Client: The target is a DUF2624 family protein from unclassified Allobacillus.

Target sequence: MNVNYFHQYRVVRMCQHCWSYICIKGTDYRKVDYMIKQLVRMKLAQTSPKEIVQYSQRYNIPLSMSQSEQLLDFIHTKKIDPFSEKDRSLTFSYIEKNIGRQEAINAKKLLEKLAKEYNLEHLL

Starting nanobody, numbered sequentially: EVQLVESGGGLVQPGGSLRLSCTASGMISDLNLMGWYRQAPGNQRELAATILTGGDIAYADSVKGRFTISRDKNTVYLQMNSLKPEDTAVYYCHLLTLSGAFPFEEYWGQGTQVTVSS

Predicted structure:
């Protein structure tokens, strides 16, 4: 993990376990869930191949610019919803078939790690 | 480093109005969620209102029709009308932003007291 990345973007948590969802109660969580999903969907729609290469290098999933362009074209053409299990499986199968099995495994681990770290597992 | 600067709290009589503001200082992504959470004594922090880049808005049911959230770039406003004693709380500005790379960044303001009493 790149230390400069974390320092540069700073992840601020109120107490280590009071991420925005843990300390918030009631049905209003569902409205915030929708808003967070929309934020992530907007980011995915705006993601560039260069950003994919940067993510791949950071997380030890080596992708060329050409592979990143191919992956991103798949994601945008298929309108992949990152919060749909079906769409995630389709994406990981695409990675395995067109890039490599280890890269697909690493991508699954990355998704699980990020969802757990940010207490977003319930959205997947 | 991003900091959230809040203003606008205070003491008001029931039926009164207040306007909160919060500005994110520093560099943040254009893709973000900004809003207000509140915490009354003895309670957990709860959503009041939040607004997404692009304009989608969510309100807690308890404030719908009385509170209006709006934003101008990195500044978010909460217009609070028809205030009730149950609106008494510390109001925290909240920013959730996606940088060009994961993970998410979350920021909270220091909180501003809103007191509604006769």
């Amino acid at each position: 993990m790149n230390v400069n990345y974390f320092h540069q973007y700073r992840v601020v948590r109120m107490c280590q376990h009071c991420w925005s969802y843990i300390c918030i109660k009631g049905t209003d969580y569902r409205k915030v869930d929708y808003m967070i999903k929309q934020l992530v969907r907007m980011k995915l729609a705006q993601t560039s191949p260069k950003e994919i290469v940067q993510y791949s290098q950071r997380y030890n999933i080596p992708l060329s610019m050409s592979q990143s362009e191919q992956l991103l074209d798949f994601i945008h053409t298929k309108k992949i919803d990152p919060f749909s299990e079906k769409d995630r499986s389709l994406t990981f199968s695409y990675i395995e078939k067109n890039i490599g099995r280890q890269e697909a495994i690493n991508a699954k681990k990355l998704l699980e790690k990020l969802a757990k770290e940010y207490n977003l597992e319930h959205l997947l | 480093e991003v900091q959230l600067v809040e203003s606008g709290g205070g003491l008001v009589q029931p039926g009164g109005s207040l306007r909160l503001s919060c500005t994110a200082s520093g560099m943040i992504s254009d893709l973000n969620l900004m809003g207000w959470y509140r915490q009354a004594p003895g309670n957990q922090r709860e959503l009041a209102a939040t607004i997404l880049t692009g304009g989608d808005i969510a309100y807690a049911d308890s404030v719908k029709g009385r509170f209006t959230i709006s934003r101008d770039k990195n500044t978010v406003y909460l217009q609070m009308n028809s205030l009730k004693p149950e609106d008494t709380a510390v109001y925290y500005c909240h920013l959730l932003t996606l940088s060009g790379a994961f993970p998410f960044e979350e920021y909270w303001g220091q909180g501003t007291q809103v007191t509604v009493s006769s």

All structures and binding effects discussed here come from computation, not from experiments.

What does L52M/E106M do to the nanobody?

Consultant: Predicted binding is about the same, so the starting design remains the current lead. In CDR2, methionine keeps leucine's contacts with target Q38 and L39 and trades M42 for M35. In CDR3, position 106 leaves target W19 and S20 and only grazes Y9 and R10. The pose shifts, and gains and losses may cancel.

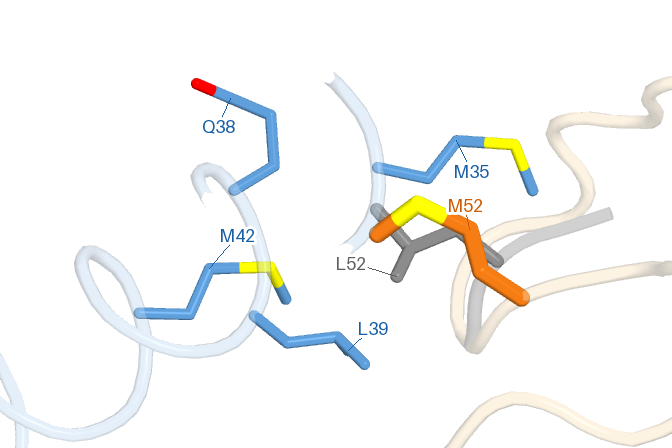
L52M beside target M35, Q38, L39 and M42, with the old side chain gray, the new one orange and target residues blue. Only one of the repeated predictions is pictured each time, with dashes for its possible hydrogen bonds; the text follows the consensus of the predictions, so the two can differ.

Client: What about G54T/A101G?

Consultant: This design is superior by the score and becomes the current lead. CDR2 position 54 has no stable contact before or after, while CDR3 position 101 gives up its backbone hydrogen bond to target Y55. The binder resettles, and its L98 gains a backbone hydrogen bond to target K43. Glycine's flexibility may allow that, but neither mutation can be credited separately.

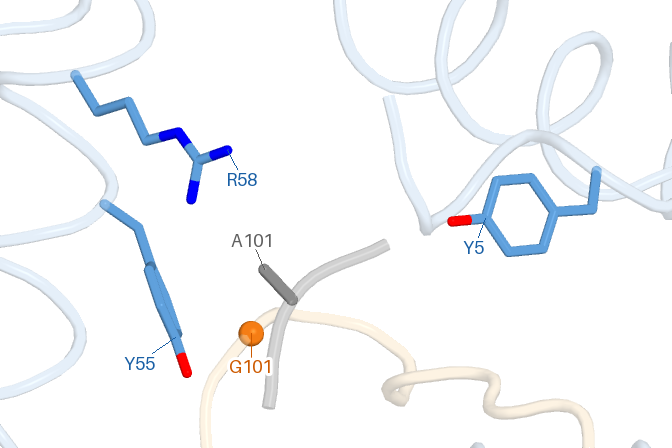
A101G with target Y5, Y55 and R58.

Client: And P103R, in CDR3?

Consultant: Predicted binding is stronger, and the current lead takes on R103. Proline rested against target Y118, which arginine only brushes, so the local contacts don't explain the gain. Removing the rigid ring may let the loop adjust: in the shifted pose, binder L31 reaches target K43 and Q46, and framework Y37 meets target I24.

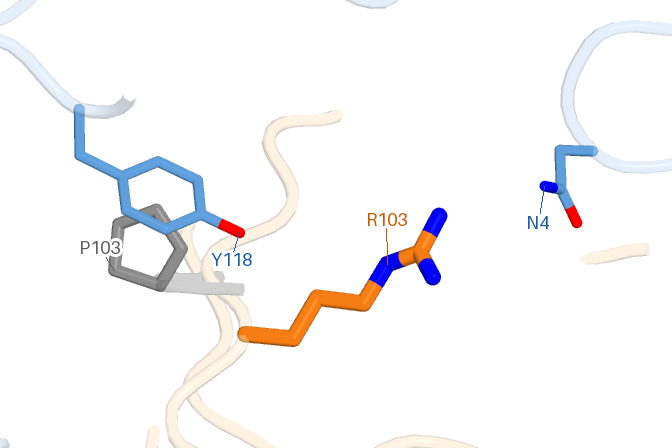
P103R near target N4 and Y118, with the earlier binder overlaid on the new pose.

Client: How does I57R/F104D fare?

Consultant: It is far inferior by the score and is dropped. CDR2 position 57 skims the target either way. In CDR3, F104 nestled among target I36, V40, Y118 and L120, whereas aspartate holds no lasting contact. Putting a charge into that hydrophobic pocket is the likelier cause, though the two mutations come together.

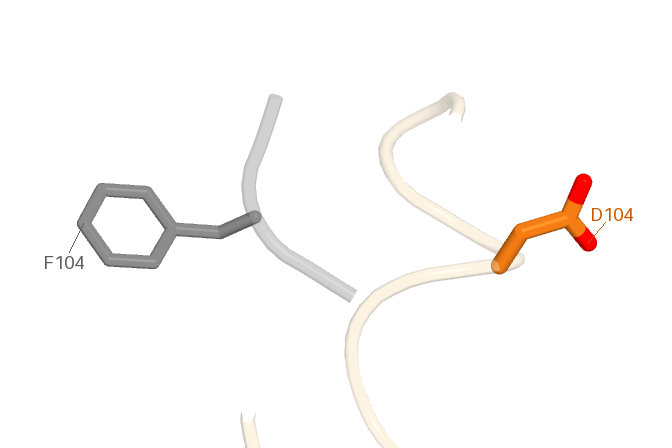
F104D, with the earlier binder overlaid on the new pose and no target residue near enough to draw.

Client: What happens with L31F, in CDR1?

Consultant: By the score it is level with the current lead, which stays. The pose moves, but phenylalanine lies against target M42, K43 and Q46 just as leucine did. Their long side chains seem to accommodate either hydrophobic residue.

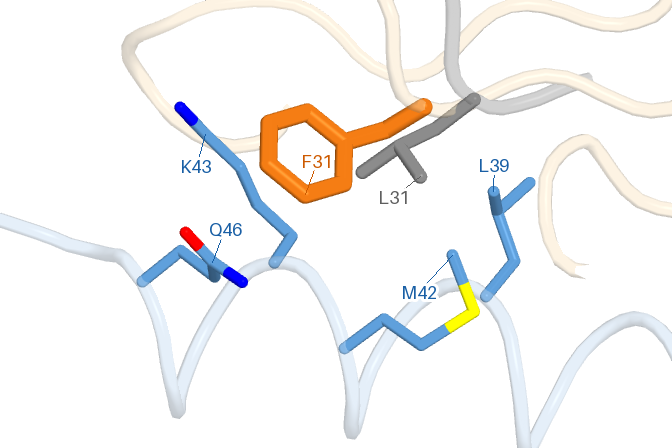
L31F with target L39, M42, K43 and Q46.

Client: And D30A/L52I/S99R/F102L?

Consultant: Predicted binding is much weaker, so none is kept. Binder positions 30 and 99 have little contact either way, and I52 adds target M35 and Q38 to leucine's partners. The conspicuous loss is in CDR3, where F102 covered target V40, K43 and L44 but leucine meets L114 instead. That patch may need an aromatic ring, although any of the four mutations could contribute.

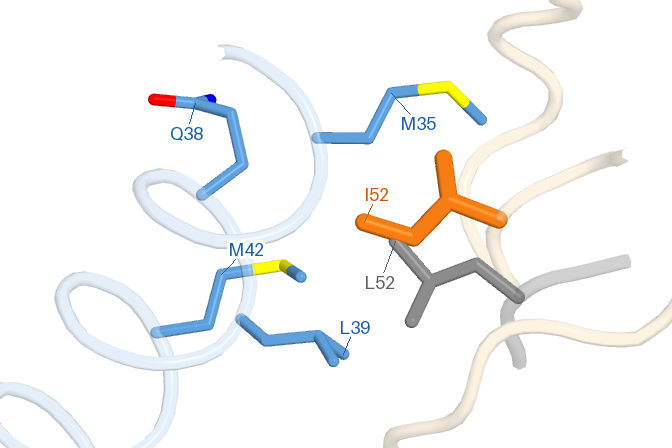
L52I with target M35, Q38, L39 and M42.

Client: What does I57T do in CDR2?

Consultant: It makes no real difference to predicted binding, and the current lead stands. Both side chains only graze target K31 and M35, which probably explains why a smaller, polar residue is tolerated.

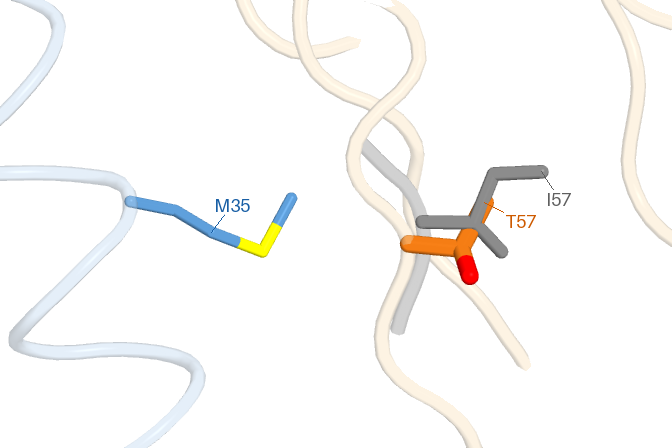
I57T near target M35.

Client: How about G100P, in CDR3?

Consultant: The design ties by the score and is not adopted. Proline presses against target E51 and Y55, which glycine hardly reached, and binder G101 gains a backbone hydrogen bond to E51. However, binder L33, Y37 and W108 each lose a contact as the pose shifts, perhaps offsetting the gain.

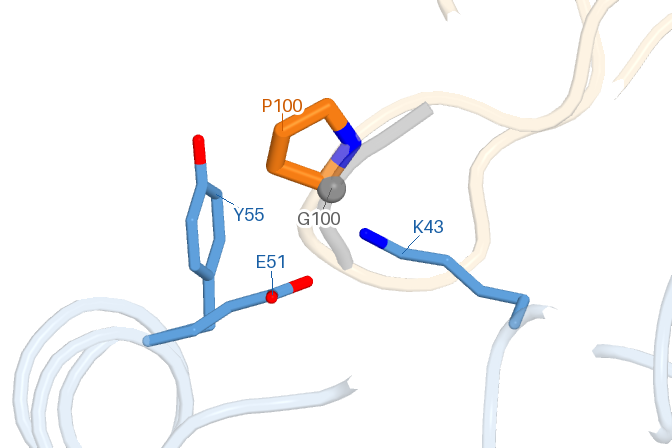
G100P with target K43, E51 and Y55.

Client: And G100D/R103Q, in the same loop?

Consultant: Predicted binding is essentially unchanged, as is the current lead. Unlike glycine, aspartate forms a salt bridge with target K43 and a backbone hydrogen bond to Y55. It also sits against the negative E51, where repulsion may cancel the benefit. Glutamine at binder position 103 stays as peripheral as arginine.

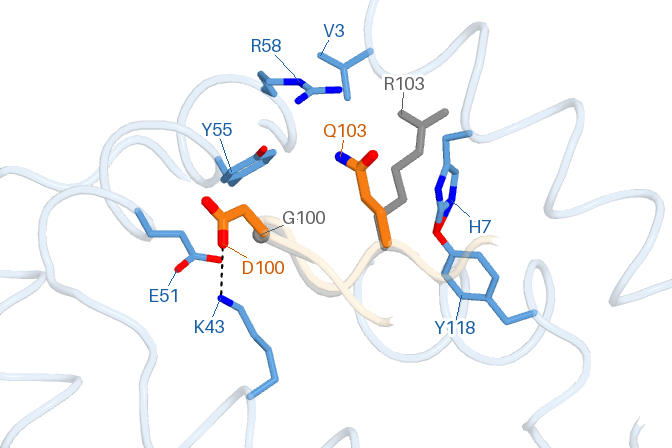
G100D/R103Q with target residues including K43, E51, Y55, R58 and Y118.

Client: What comes of D56N, in CDR2?

Consultant: It is neither superior nor inferior by the score, so D56 stays. Aspartate brushed target Y34 and M35, and asparagine brushes only M35. The pose adjusts, but the charge at this fringe position appears to matter little.

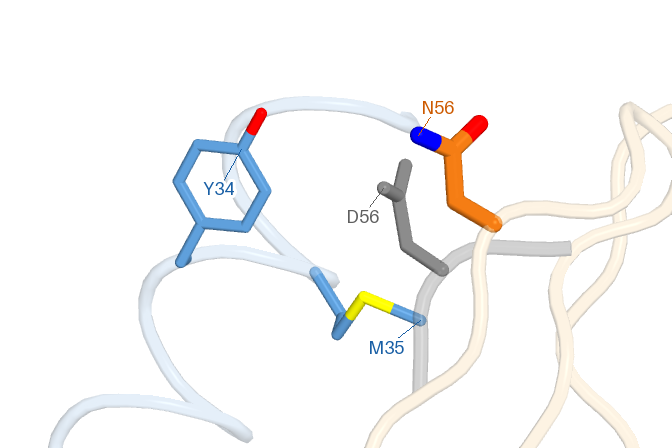
D56N near target Y34 and M35.

Client: What about N32I, in CDR1?

Consultant: Predicted binding is far weaker, and the mutation is discarded. Asparagine scarcely touched target L39, yet with isoleucine the complex cannot be modelled reliably. Contacts don't account for this. Asparagine may support a loop shape that a branched, hydrophobic side chain disrupts.

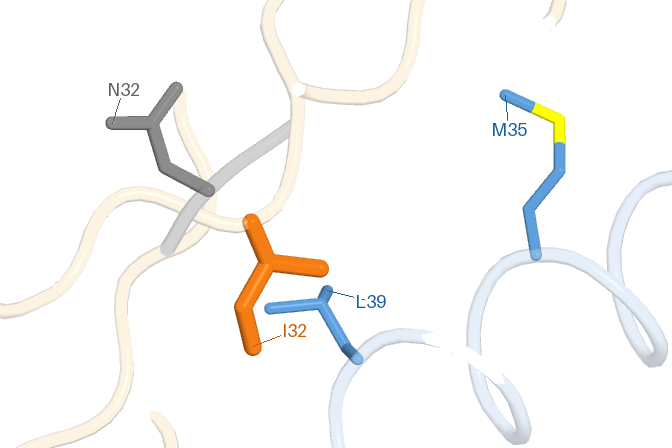
N32I near target M35 and L39, overlaid on the earlier design's pose.

Client: And L98A, in CDR3?

Consultant: This design is greatly inferior by the score, so leucine stays. It spanned target L39, V40 and K43, while alanine just reaches K43. The pose shifts, and binder F102 also loses target V40 and L44. I infer that leucine's bulk both fills this hydrophobic site and helps seat the loop.

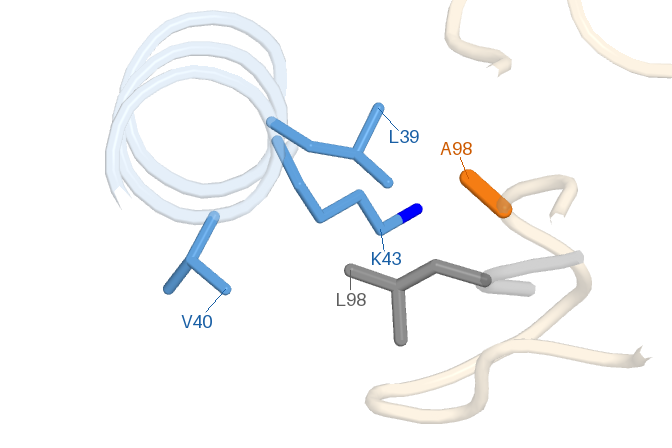
L98A with target L39, V40 and K43.

Client: How does L31W/L52W/A58W/S99Y turn out?

Consultant: Predicted binding falls far below the current lead's, and all four are rejected. Binder L31 and L52 flanked target M42, A58 lay against target K31, and S99 grazed target K43. With four large aromatics, no dependable pose emerges. Crowding against the helical surface is plausible, but no single mutation can be blamed.

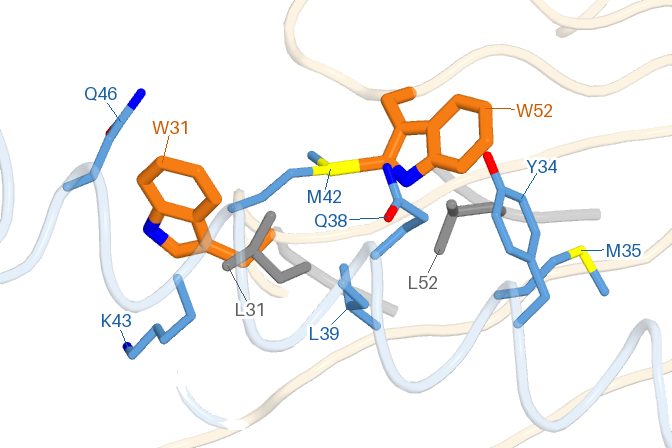
L31W and L52W with target residues including M35, L39, M42, K43 and Q46.

Client: What does F102W do in CDR3?

Consultant: Predicted binding holds steady, and the current lead keeps phenylalanine. Tryptophan preserves the contacts with target V40, K43 and L44 and adds a hydrogen bond to T47. The site seems to have room for a larger ring without rewarding it.

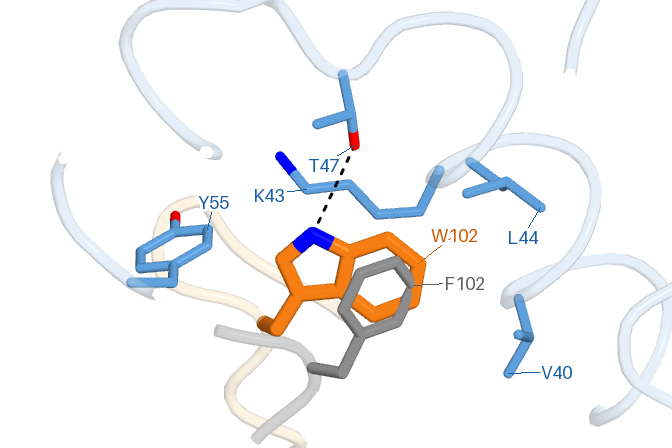
F102W with target V40, K43, L44, T47 and Y55.

Client: And L31F/I57T/G100P/E105G?

Consultant: The combination is superior by the score and becomes the current lead. Binder F31 keeps leucine's partners, T57 stays marginal, and P100 again meets target E51 and Y55. CDR3 position 105 has no stable contact as either residue. Elsewhere, binder L52 and A58 gain target M35, while F102 and F104 lose target V40. The first three mutations were each neutral alone, so the gain could reflect E105G freeing the loop or the mutations acting together.

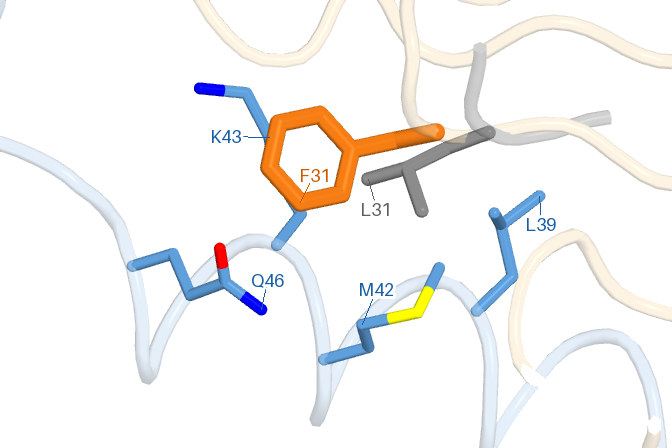
L31F with target L39, M42, K43 and Q46.

Client: What about P100R/F102Y, both in CDR3?

Consultant: Predicted binding is much weaker, and the current lead is retained. Proline sat against target E51 and Y55, and phenylalanine against K43 and L44, but the new design has no trustworthy pose. Arginine might crowd the site or repel K43, or tyrosine's hydroxyl might fit poorly. Their effects cannot be separated.

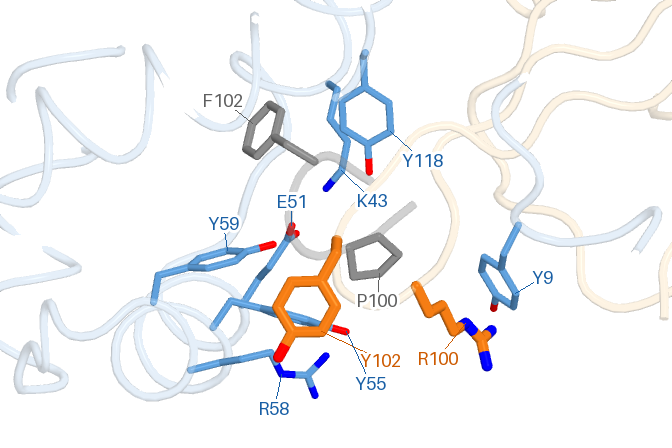
P100R/F102Y near target K43, E51, Y55, R58 and Y59, overlaid on the earlier design's pose.

Client: How does T50N/L52I/L96A/S99F compare?

Consultant: It is far inferior by the score and is set aside. In CDR2, N50 loosens threonine's contact with target M35, and I52 keeps only M35, losing Q38, L39 and M42. In CDR3, A96 leaves target I36 and L39 for W19, while position 99 still only grazes K43. Thinner hydrophobic packing probably hurts, though no mutation is isolated.

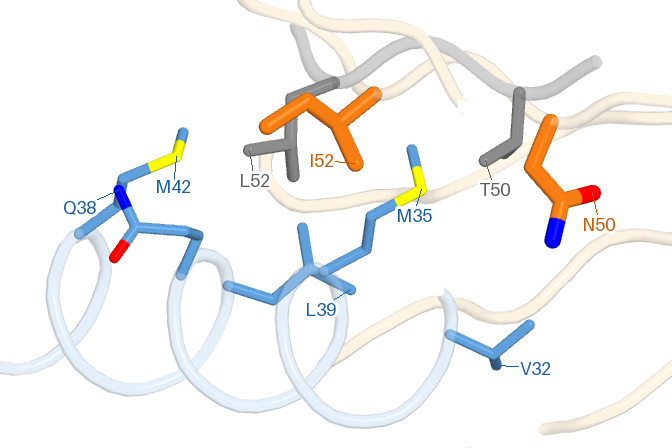
T50N and L52I with target V32, M35, Q38, L39 and M42.

Client: Which design is best overall?

Consultant: The current lead, carrying L31F/G54T/I57T/G100P/A101G/P103R/E105G. Its predicted binding is far stronger than the starting nanobody's, and its interface is modelled with confidence.

Final sequence: EVQLVESGGGLVQPGGSLRLSCTASGMISDFNLMGWYRQAPGNQRELAATILTTGDTAYADSVKGRFTISRDKNTVYLQMNSLKPEDTAVYYCHLLTLSPGFRFGEYWGQGTQVTVSS

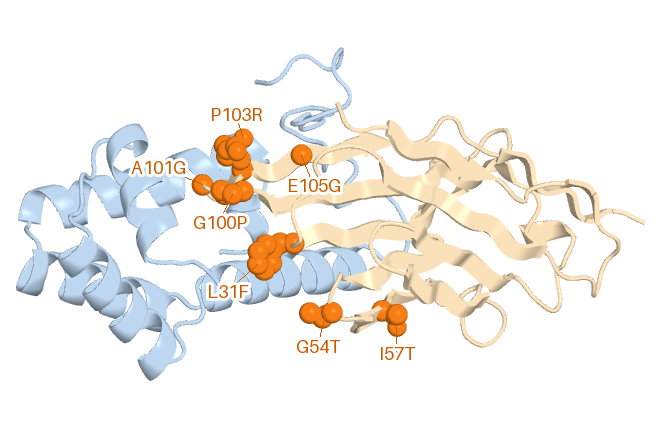
The final complex, with the target pale blue, the binder pale orange and side chains that differ from the start as orange spheres.

Client: What does this target want from a binder?

Consultant: The predictions favor hydrophobic coverage of the target's helical M35, I36, L39, V40, M42 and K43. Binder L98 has the clearest support, with L33 and L96 alongside. Position 31 accepts leucine or phenylalanine, and 52 leucine or apparently methionine. They also favor phenylalanine or tryptophan at 102, against target K43 and L44, and F104 among target I36, Y118 and L120.

Around that core, they favor keeping binder N32, along with G101 and R103 in CDR3, whose benefit may lie in loop shape. Binder positions 56, 57 and 100 tolerate some variety, and extra polar bonds alone bring no clear predicted gain.

Avoid alanine at binder position 98 and isoleucine at 32. Be wary of a charge at 104, smaller side chains at 96 or 102, isoleucine at 52, bulky residues at 99, the P100R/F102Y pair and several large aromatics at once, though those warnings all rest on combined mutations.